# Editing a minibinder against adenylate kinase

Our target is adenylate kinase from Verrucomicrobiota.

Here is its sequence: MKFRSLLLLGAPGSGKGTQGQILAQIPGFVHLSSGDLFRSLDPASDLGKLFRQYADRGQLAPDELTIRVWRDHVQTLIASGRYRPATDFLVLDGIPRNANQLAQISVYVDILHVFHLSCPDRDVLIQRLAGRAHQANRTDDVDPKVILRRISVYETETKPLLGGIPQERIHDINADQLPYQVLRQILQALP

And here is the minibinder we start from: MKLKDFDWESEPGGEPLKLILKAAKKLYPDIDFPEFIRSKKFIKMFDYFDNITFEELKAIADRR

Backbone model:
Amino acid sequence: MKFRSLLLLGAPGSGKGTQGQILAQIPGFVHLSSGDLFRSLDPASDLGKLFRQYADRGQLAPDELTIRVWRDHVQTLIASGRYRPATDFLVLDGIPRNANQLAQISVYVDILHVFHLSCPDRDVLIQRLAGRAHQANRTDDVDPKVILRRISVYETETKPLLGGIPQERIHDINADQLPYQVLRQILQALP
Amino acid sequence: MKLKDFDWESEPGGEPLKLILKAAKKLYPDIDFPEFIRSKKFIKMFDYFDNITFEELKAIADRR
């Protein structure tokens, strides 16, 4: 049995995390943020240092390791009762990031809907990322070179995932709206 | 303040969404909530709430 899942796609700063956090406050949705997962790793551990190094450079960690850490985290959520596969949707945010990750994670998940949060105005993305850097430990959000690298990685490695997903499952949503209005459009697309 | 004018970015706890969910349960008390949030009834409630005030939403949520 595969985990019923929704996938949030969008460039850094598009509001994926905001929507995931809002959805998680609704019973039946469990937000699974790759960023929060990787930030929960012990920063002194080899894994924590390695993931921080990739993140600081705007690069993706090795796929097989990423999927293993993700899978172990999902098992923890099931064991603690925070994710109940029979009743809940996973809201995937940050994984998969490329075609190889999509292929590997598809053994475990059934991606029923993809919400592409599109934001063509890069100044909006940069402004949102700069604002997030003031909150804490987000060095990848402060350096303009890192910000542009992250946008480039998304455009070259992650956005093409849309081409490998049935178009009827893809919902293109304007990310330059109030979070309330983006949420409305997400919920309108669900059966 | 109308709900659509609320600064969602400055409100970390999702208070307006929690009030919407509470008000929905008061208006439709017998509905199974996970199924309800995917229903056309719940989506149409956003149209109802677009132009009410935060105080009006709270009054609905606190009824009884």
């Amino acid at each position: 049995m595969k985990f019923r899942s929704l996938l949030l796609l969008g460039a850094p700063g598009s509001g994926k995390g905001t929507q995931g956090q809002i959805l998680a406050q609704i019973p039946g949705f469990v937000h699974l943020s790759s960023g929060d997962l990787f930030r929960s790793l012990d920063p002194a551990s080899d894994l924590g240092k390695l993931f921080r190094q990739y993140a600081d450079r705007g690069q993706l960690a090795p796929d097989e390791l990423t999927i293993r850490v993700w899978r172990d985290h999902v098992q923890t959520l099931i064991a603690s009762g925070r994710y109940r596969p029979a009743t809940d949707f996973l809201v995937l945010d940050g994984i998969p990031r490329n075609a190889n990750q999509l292929a590997q994670i598809s053994v475990y998940v059934d991606i029923l809907h993809v919400f592409h949060l599109s934001c063509p105005d890069r100044d909006v993305l940069i402004q949102r990322l700069a604002g997030r850097a003031h909150q804490a430990n987000r060095t990848d959000d402060v350096d303009p070179k890192v910000i542009l690298r992250r946008i480039s990685v998304y455009e070259t490695e992650t956005k093409p995932l849309l081409g490998g997903i049935p178009q009827e499952r893809i919902h293109d949503i304007n990310a330059d709206q109030l979070p309330y209005q983006v949420l409305r459009q997400i919920l309108q697309a669900l059966p | 303040m109308k709900l659509k004018d609320f600064d969602w970015e400055s409100e970390p706890g999702g208070e307006p969404l929690k009030l919407i969910l509470k008000a929905a349960k008061k208006l439709y008390p017998d509905i199974d909530f996970p199924e309800f949030i995917r229903s056309k009834k719940f989506i149409k409630m956003f149209d109802y709430f677009d132009n009410i005030t935060f105080e009006e939403l709270k009054a609905i949520a606190d009824r009884r």

Every structure and every verdict on binding here comes from prediction, not measurement.

## Asp47Met

We begin in the binder's third helix, where a negatively charged aspartate becomes methionine. The starting design has no reliable placement on the target, so we cannot say what Asp47 touches.

Predicted affinity stays about level. This candidate cannot be placed reliably either, and the starting design remains our incumbent, the best so far.

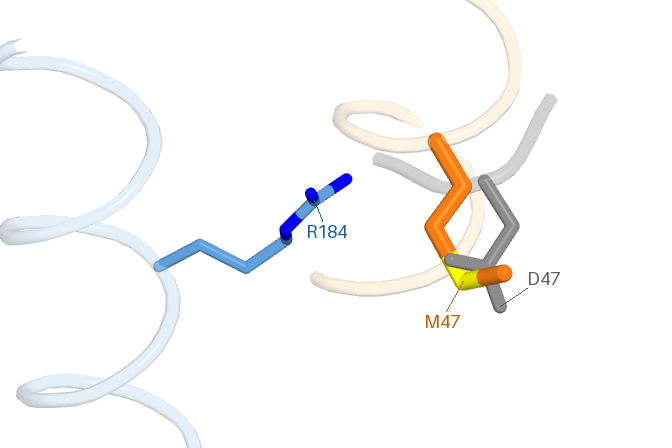
Asp47Met is shown near the target's Arg184, with the old side chain in gray, the new one in orange and the target residue in blue. In every panel, a dashed line is a polar contact in that particular model; only those that persist from model to model count as bonds in the text.

## Ile43Leu

One turn earlier in that helix, Ile43, whose partners are also unknown, becomes its isomer leucine.

The edit is computed to be roughly neutral, and we leave it behind. Moving the branch of this hydrophobic side chain leaves the binder's position unresolved.

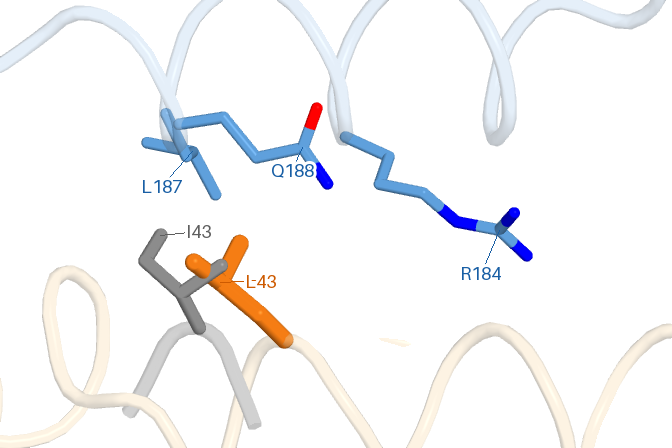
Ile43Leu appears with the target's Arg184, Leu187 and Gln188.

## Phe46Gln

Now Phe46, in the same helix, trades its aromatic ring for a polar amide. Again we have no dependable contacts to go on.

This is expected to hurt binding. The ring may offer useful hydrophobic surface, but with neither design convincingly docked, that is a guess.

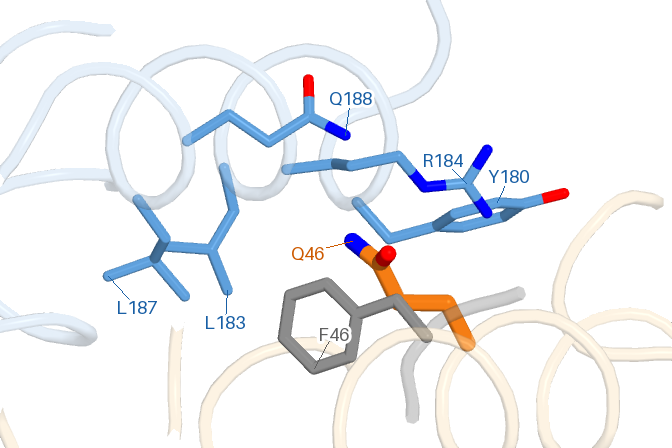
Around Phe46Gln are the target's Tyr180, Leu183, Arg184, Leu187 and Gln188.

## Trp8Phe

Let's move to a binder loop, where Trp8, with no established target partner, shrinks to phenylalanine.

Predicted affinity falls, so we keep the starting design. The candidate's placement is uncertain, and contacts cannot tell us why the larger ring is preferred.

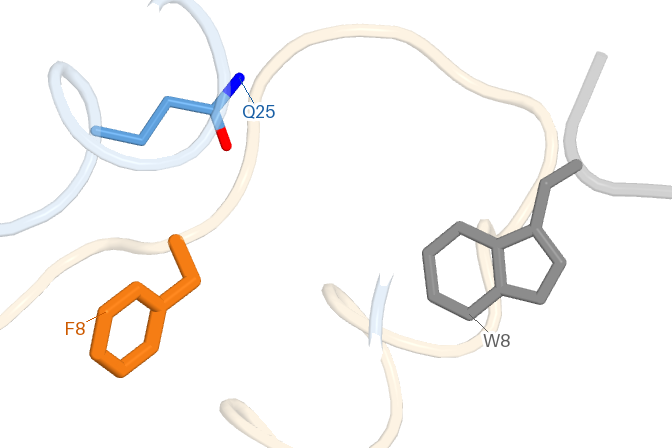
Trp8Phe is drawn with the target's Gln25, the old binder laid onto the new pose.

## Ile43Gln

Back in the third helix, Ile43, still without assignable contacts, becomes glutamine, which can both donate and accept hydrogen bonds.

Predicted affinity rises sharply, and this candidate becomes the incumbent. We now have a credible complex, in which Gln43 hydrogen-bonds to the target's Arg184 and Gln188 and also makes a backbone hydrogen bond to Arg184. Since leucine made little difference here, the likely lesson is that these polar neighbors suit an amide better than a hydrocarbon.

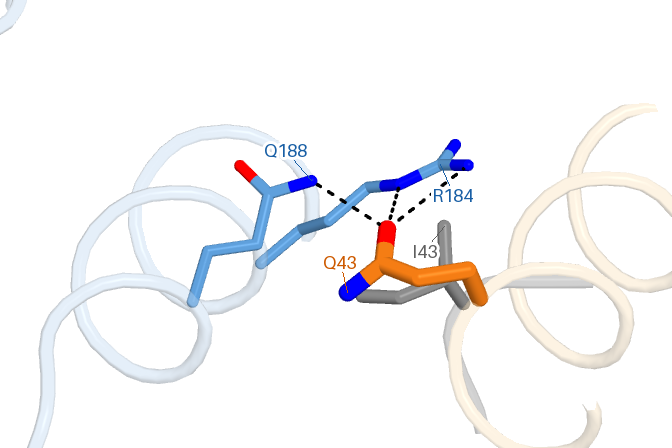
With the old binder laid onto the new pose, we see Ile43Gln beside the target's Arg184 and Gln188.

## Asp47Arg

In this incumbent, the binder's Asp47 forms a salt bridge with the target's Arg184. Arginine reverses its charge.

The edit is computed to be strongly unfavorable, and the binder no longer has a well-defined position. Presumably, an attraction has turned into a repulsion between two positive side chains.

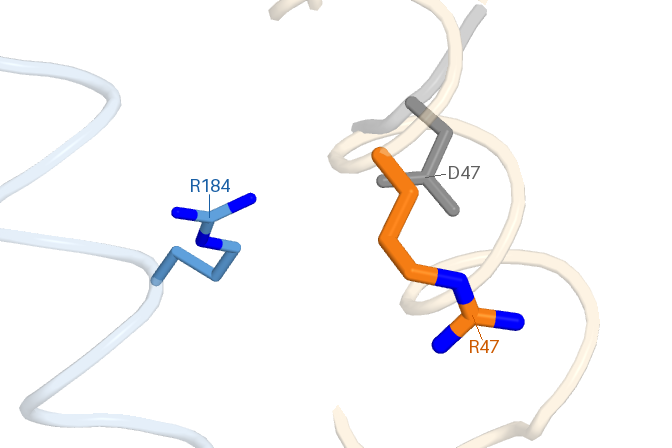
Asp47Arg is shown with the target's Arg184.

## Phe46Asn

Next door, the binder's Phe46 rests against the target's Tyr180 and Arg184. It becomes a small, polar asparagine.

Predicted affinity falls steeply, and the docking becomes uncertain again. A phenyl ring can cover both a tyrosine and the long side chain of an arginine, and asparagine probably offers too little nonpolar surface for that job.

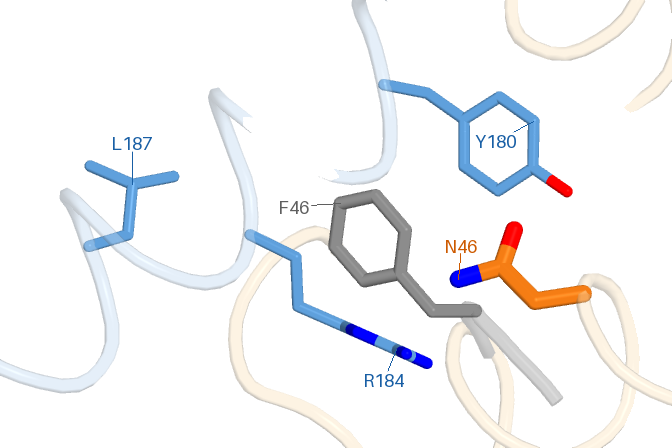
The target's Tyr180, Arg184 and Leu187 are drawn around Phe46Asn.

## Asp47Glu

What if the binder's Asp47, the salt-bridge partner of the target's Arg184, keeps its charge and grows by one methylene?

That is predicted to diminish binding greatly. Glu47 only grazes Arg184, and the binder's Gln43 loses its backbone hydrogen bond to the same arginine. Apparently the charge has to be delivered at the distance aspartate provides.

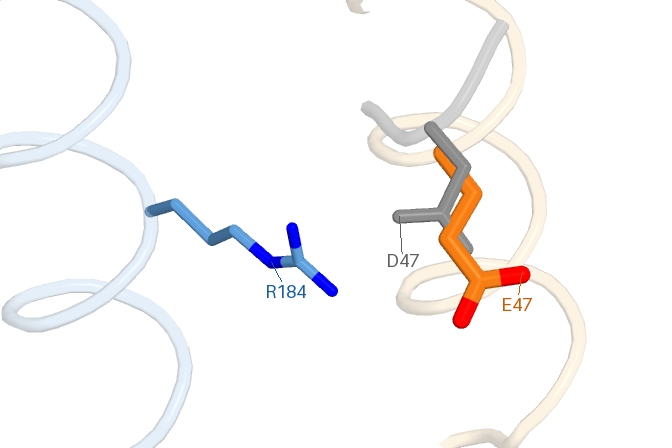
Here is Asp47Glu next to the target's Arg184.

## Leu3Ile

Near the binder's amino terminus, the loop residue Leu3 lies against the target's Tyr180. Isoleucine moves its branch closer to the backbone.

The edit is expected to hurt a great deal. Ile3 still meets Tyr180, and the binder's Phe33 and Phe46 pick up the target's Pro27 and Leu187, respectively. But the binder's Gln43 loses its hydrogen bonding to the target's Arg184, which suggests that a small change in shape shifts the binder at a cost elsewhere.

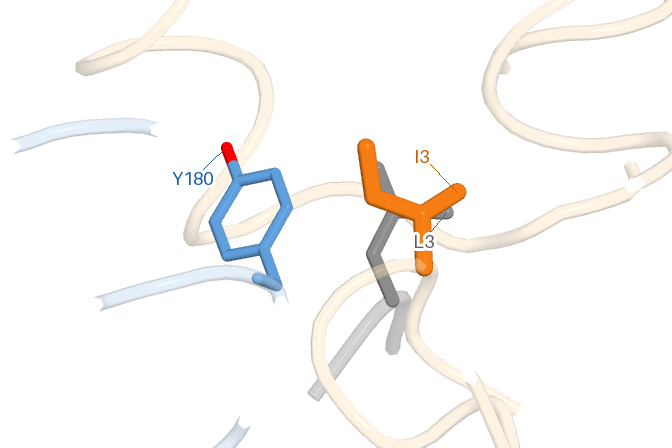
Leu3Ile appears with the target's Tyr180, the old binder superposed on the new pose.

## Gly14Asn

Gly14, in a binder loop, just brushes the target's Thr18 and Ile22. Here it acquires a polar side chain.

The result is computed to be unfavorable. Asn14 makes no consistent target contact. The binder's Trp8 gains the target's Leu178, while the binder's Asp50 loses a hydrogen bond to the target's Gln181. The loop may depend on glycine's small size or backbone freedom.

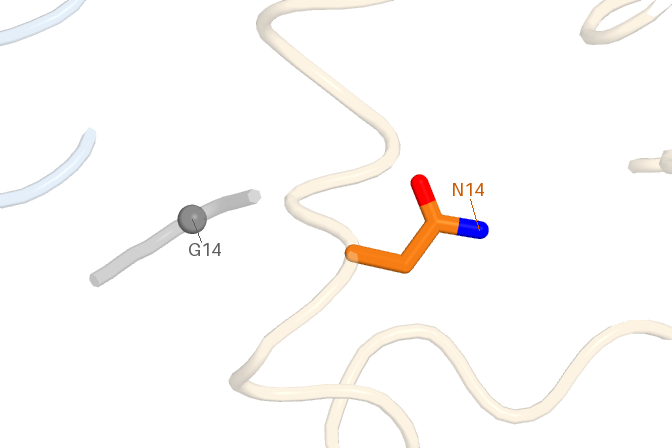
Gly14Asn is shown with the old binder laid onto the new pose and no target residue near enough to draw.

## Phe33Trp

In the binder's second helix, Phe33 sits against the target's Ile26. Tryptophan enlarges the ring system.

This is predicted to boost binding, and it joins Gln43 in a new incumbent. Trp33 stays on Ile26, and the binder's Ile37 now reaches the target's Gln188. Meanwhile Gln43 gives up its hydrogen bond to Gln188 and its backbone bond to the target's Arg184. Broader packing plausibly outweighs those losses.

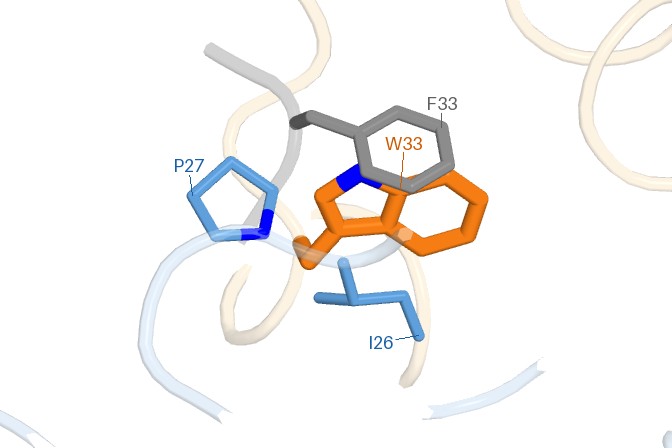
We see Phe33Trp with the target's Ile26 and Pro27.

## Ile37Val

One turn along, the binder's Ile37 contacts the target's Leu187 and Gln188. Valine trims it by one carbon.

Predicted affinity rises, so we carry Val37 forward with Trp33 and Gln43. Valine keeps Leu187 and lets go of Gln188. Perhaps the shorter side chain fits against the leucine without crowding its polar neighbor.

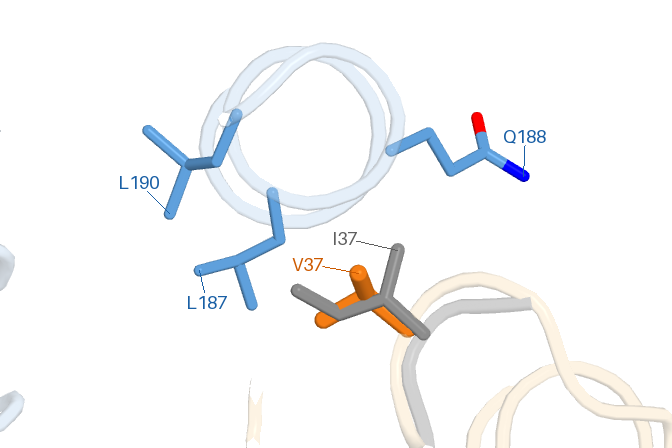
Ile37Val is drawn with the target's Leu187, Gln188 and Leu190.

## Gly14Met

We return to the binder's Gly14, still in glancing contact with the target's Thr18 and Ile22. This time it becomes a long, hydrophobic methionine.

The edit is computed to be highly unfavorable, even though Met14 now packs against both residues. The contacts alone don't explain that. With a polar and a nonpolar replacement both losing, I suspect the loop needs glycine to take its preferred shape.

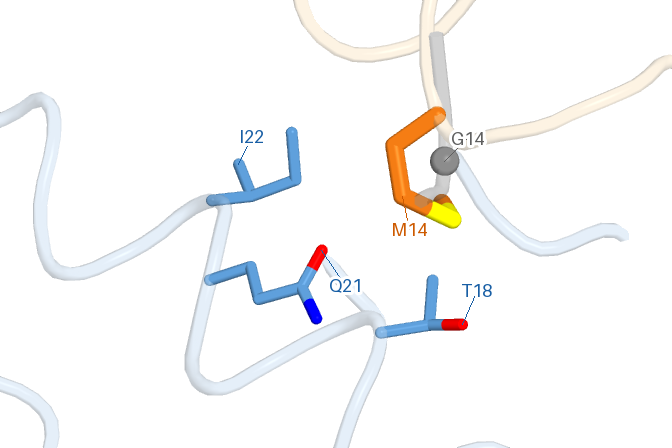
Gly14Met appears alongside the target's Thr18, Gln21 and Ile22.

## Phe49Leu

Phe49, in the binder's third helix, makes only slight contact with the target's Tyr180. It becomes leucine.

Predicted affinity falls a long way. Leu49 settles against Tyr180, but the binder's first helix changes its grip: its Leu17 and Ile20 lose the target's Leu183, and its Leu21 replaces its Lys18 on the target's Gln25. Phe49 may serve mainly as an internal support for that helix.

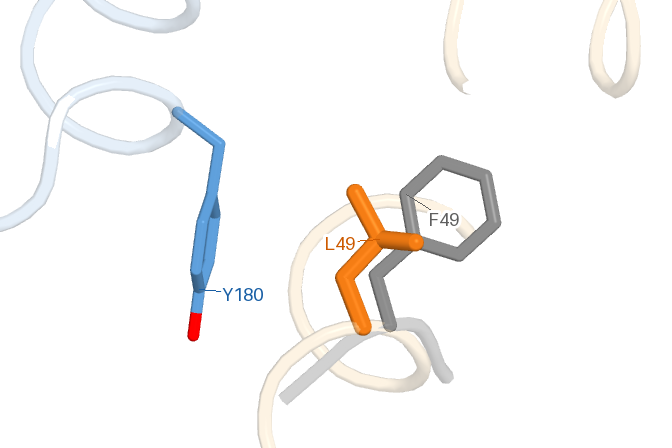
This view shows Phe49Leu and the target's Tyr180.

## Trp33Leu

Now the binder's Trp33, which leans on the target's Ile26, becomes leucine, still hydrophobic but smaller and aliphatic.

This is expected to hurt substantially. Leu33 and its binder neighbor Pro34 both contact the target's Ile26 and Pro27, and the binder's Arg38 moves its hydrogen bond from the backbone of the target's Leu190 to that of Pro191. Tryptophan has now outranked phenylalanine and leucine, so its bulk probably helps seat the second helix.

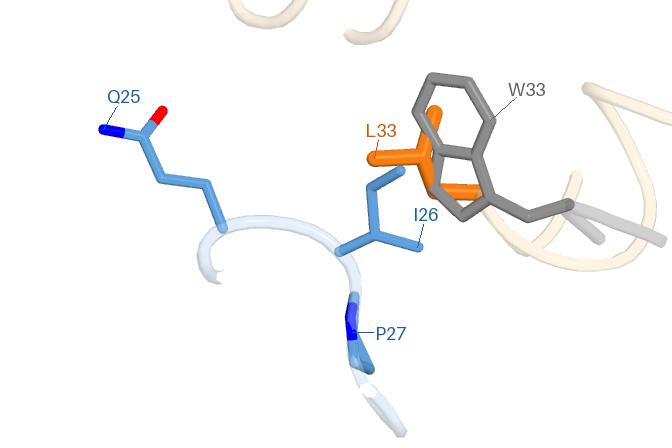
Trp33Leu is shown with the target's Gln25, Ile26 and Pro27.

## Phe6Leu

The binder's Phe6 lies in a loop and has no persistent contact with the target. It too becomes leucine.

The edit is predicted to diminish binding. Leu6 finds no steady partner either, and the binder's Lys18 loses the target's Gln25. Any effect is probably indirect, through the binder's own packing.

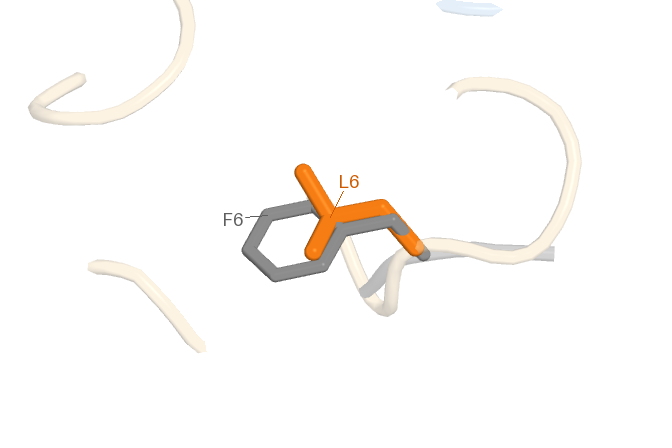
Phe6Leu is pictured with no target residue close enough to include.

## Phe46Met

In the incumbent, Phe46 spans the target's Tyr180, Arg184 and Leu187. Methionine keeps the position hydrophobic while replacing the ring with a flexible chain.

Predicted affinity falls sharply, and the binder can no longer be placed with confidence. Glutamine, asparagine and methionine have all lost here, which suggests that this patch calls for a flat, rigid aromatic ring.

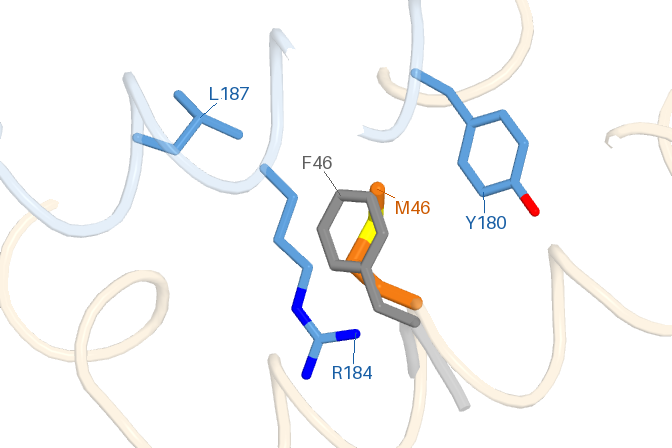
Phe46Met appears with the target's Tyr180, Arg184 and Leu187, the candidate laid onto the earlier design's pose.

## Lys4Leu

In the binder's amino-terminal loop, Lys4 skims the target's Leu178. Leucine replaces its charged side chain with a hydrophobic one.

Predicted affinity is essentially unchanged, and the incumbent keeps its lysine. Leu4 nestles against the target's Leu178 and Tyr180, while the binder's Lys18 loses the target's Gln25. The gain and loss may simply cancel.

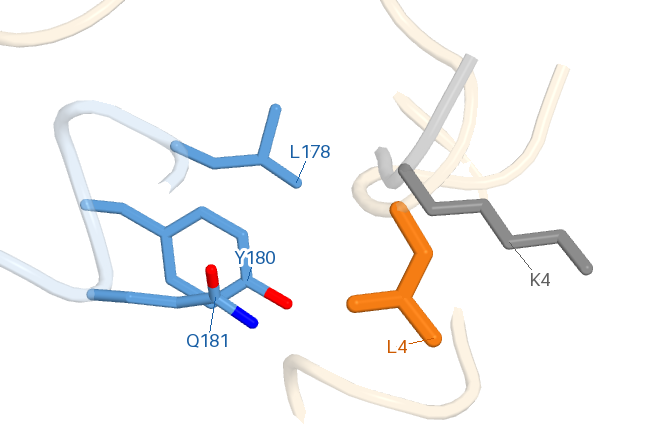
Lys4Leu is drawn with the target's Leu178, Tyr180 and Gln181.

## Phe33Trp/Ile37Val/Ile43Gln

So our best design is Phe33Trp/Ile37Val/Ile43Gln, with a confidently modelled interface and predicted binding far better than at the start.

Here is its sequence: MKLKDFDWESEPGGEPLKLILKAAKKLYPDIDWPEFVRSKKFQKMFDYFDNITFEELKAIADRR

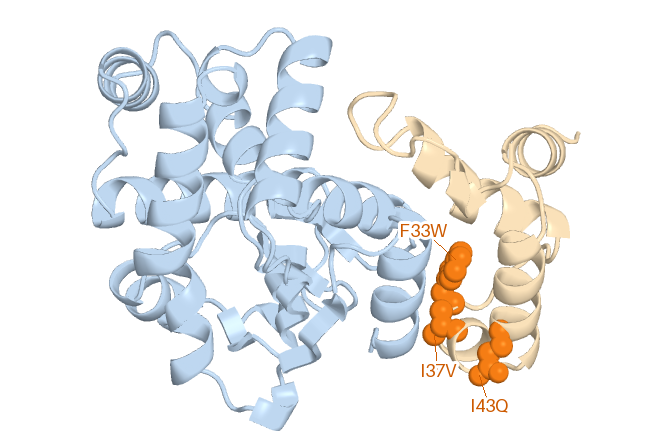
The whole complex shows the target in pale blue and the binder in pale orange, with the Phe33Trp/Ile37Val/Ile43Gln side chains as orange spheres.

What does this target want from a binder? The predictions favor hydrophobic cover for the target helix running through Tyr180, Leu183 and Leu187. The binder's Leu3, Trp8, Leu17, Ile20 and Phe46 gather around Tyr180, and its Asp50 hydrogen-bonds to that tyrosine. Its Val37, Phe42 and Phe46 cover Leu187. A second target patch, Ile22, Gln25 and Ile26, takes the binder's first helix and Trp33. Shape matters on the binder: leucine at 3, tryptophan at 33, a compact valine at 37 and an aromatic ring at 46.

Near the target's Arg184, the predictions favor a short acid at binder position 47 for the salt bridge, and glutamine at 43. That glutamine first brings a credible complex, although its hydrogen bonds are not among the final design's main contacts. Elsewhere, the binder's Glu9 pairs with the target's Arg128, and the binder's Arg38 bonds to the backbone of the target's Leu190, though no edit tests either.

Finally, the predictions argue against lengthening Asp47 or reversing its charge, giving Gly14 a side chain, or shrinking the binder's aromatic residues, even Phe6 and Phe49, which have little or no contact with the target. They favor a new contact only when it is worth what it disturbs elsewhere.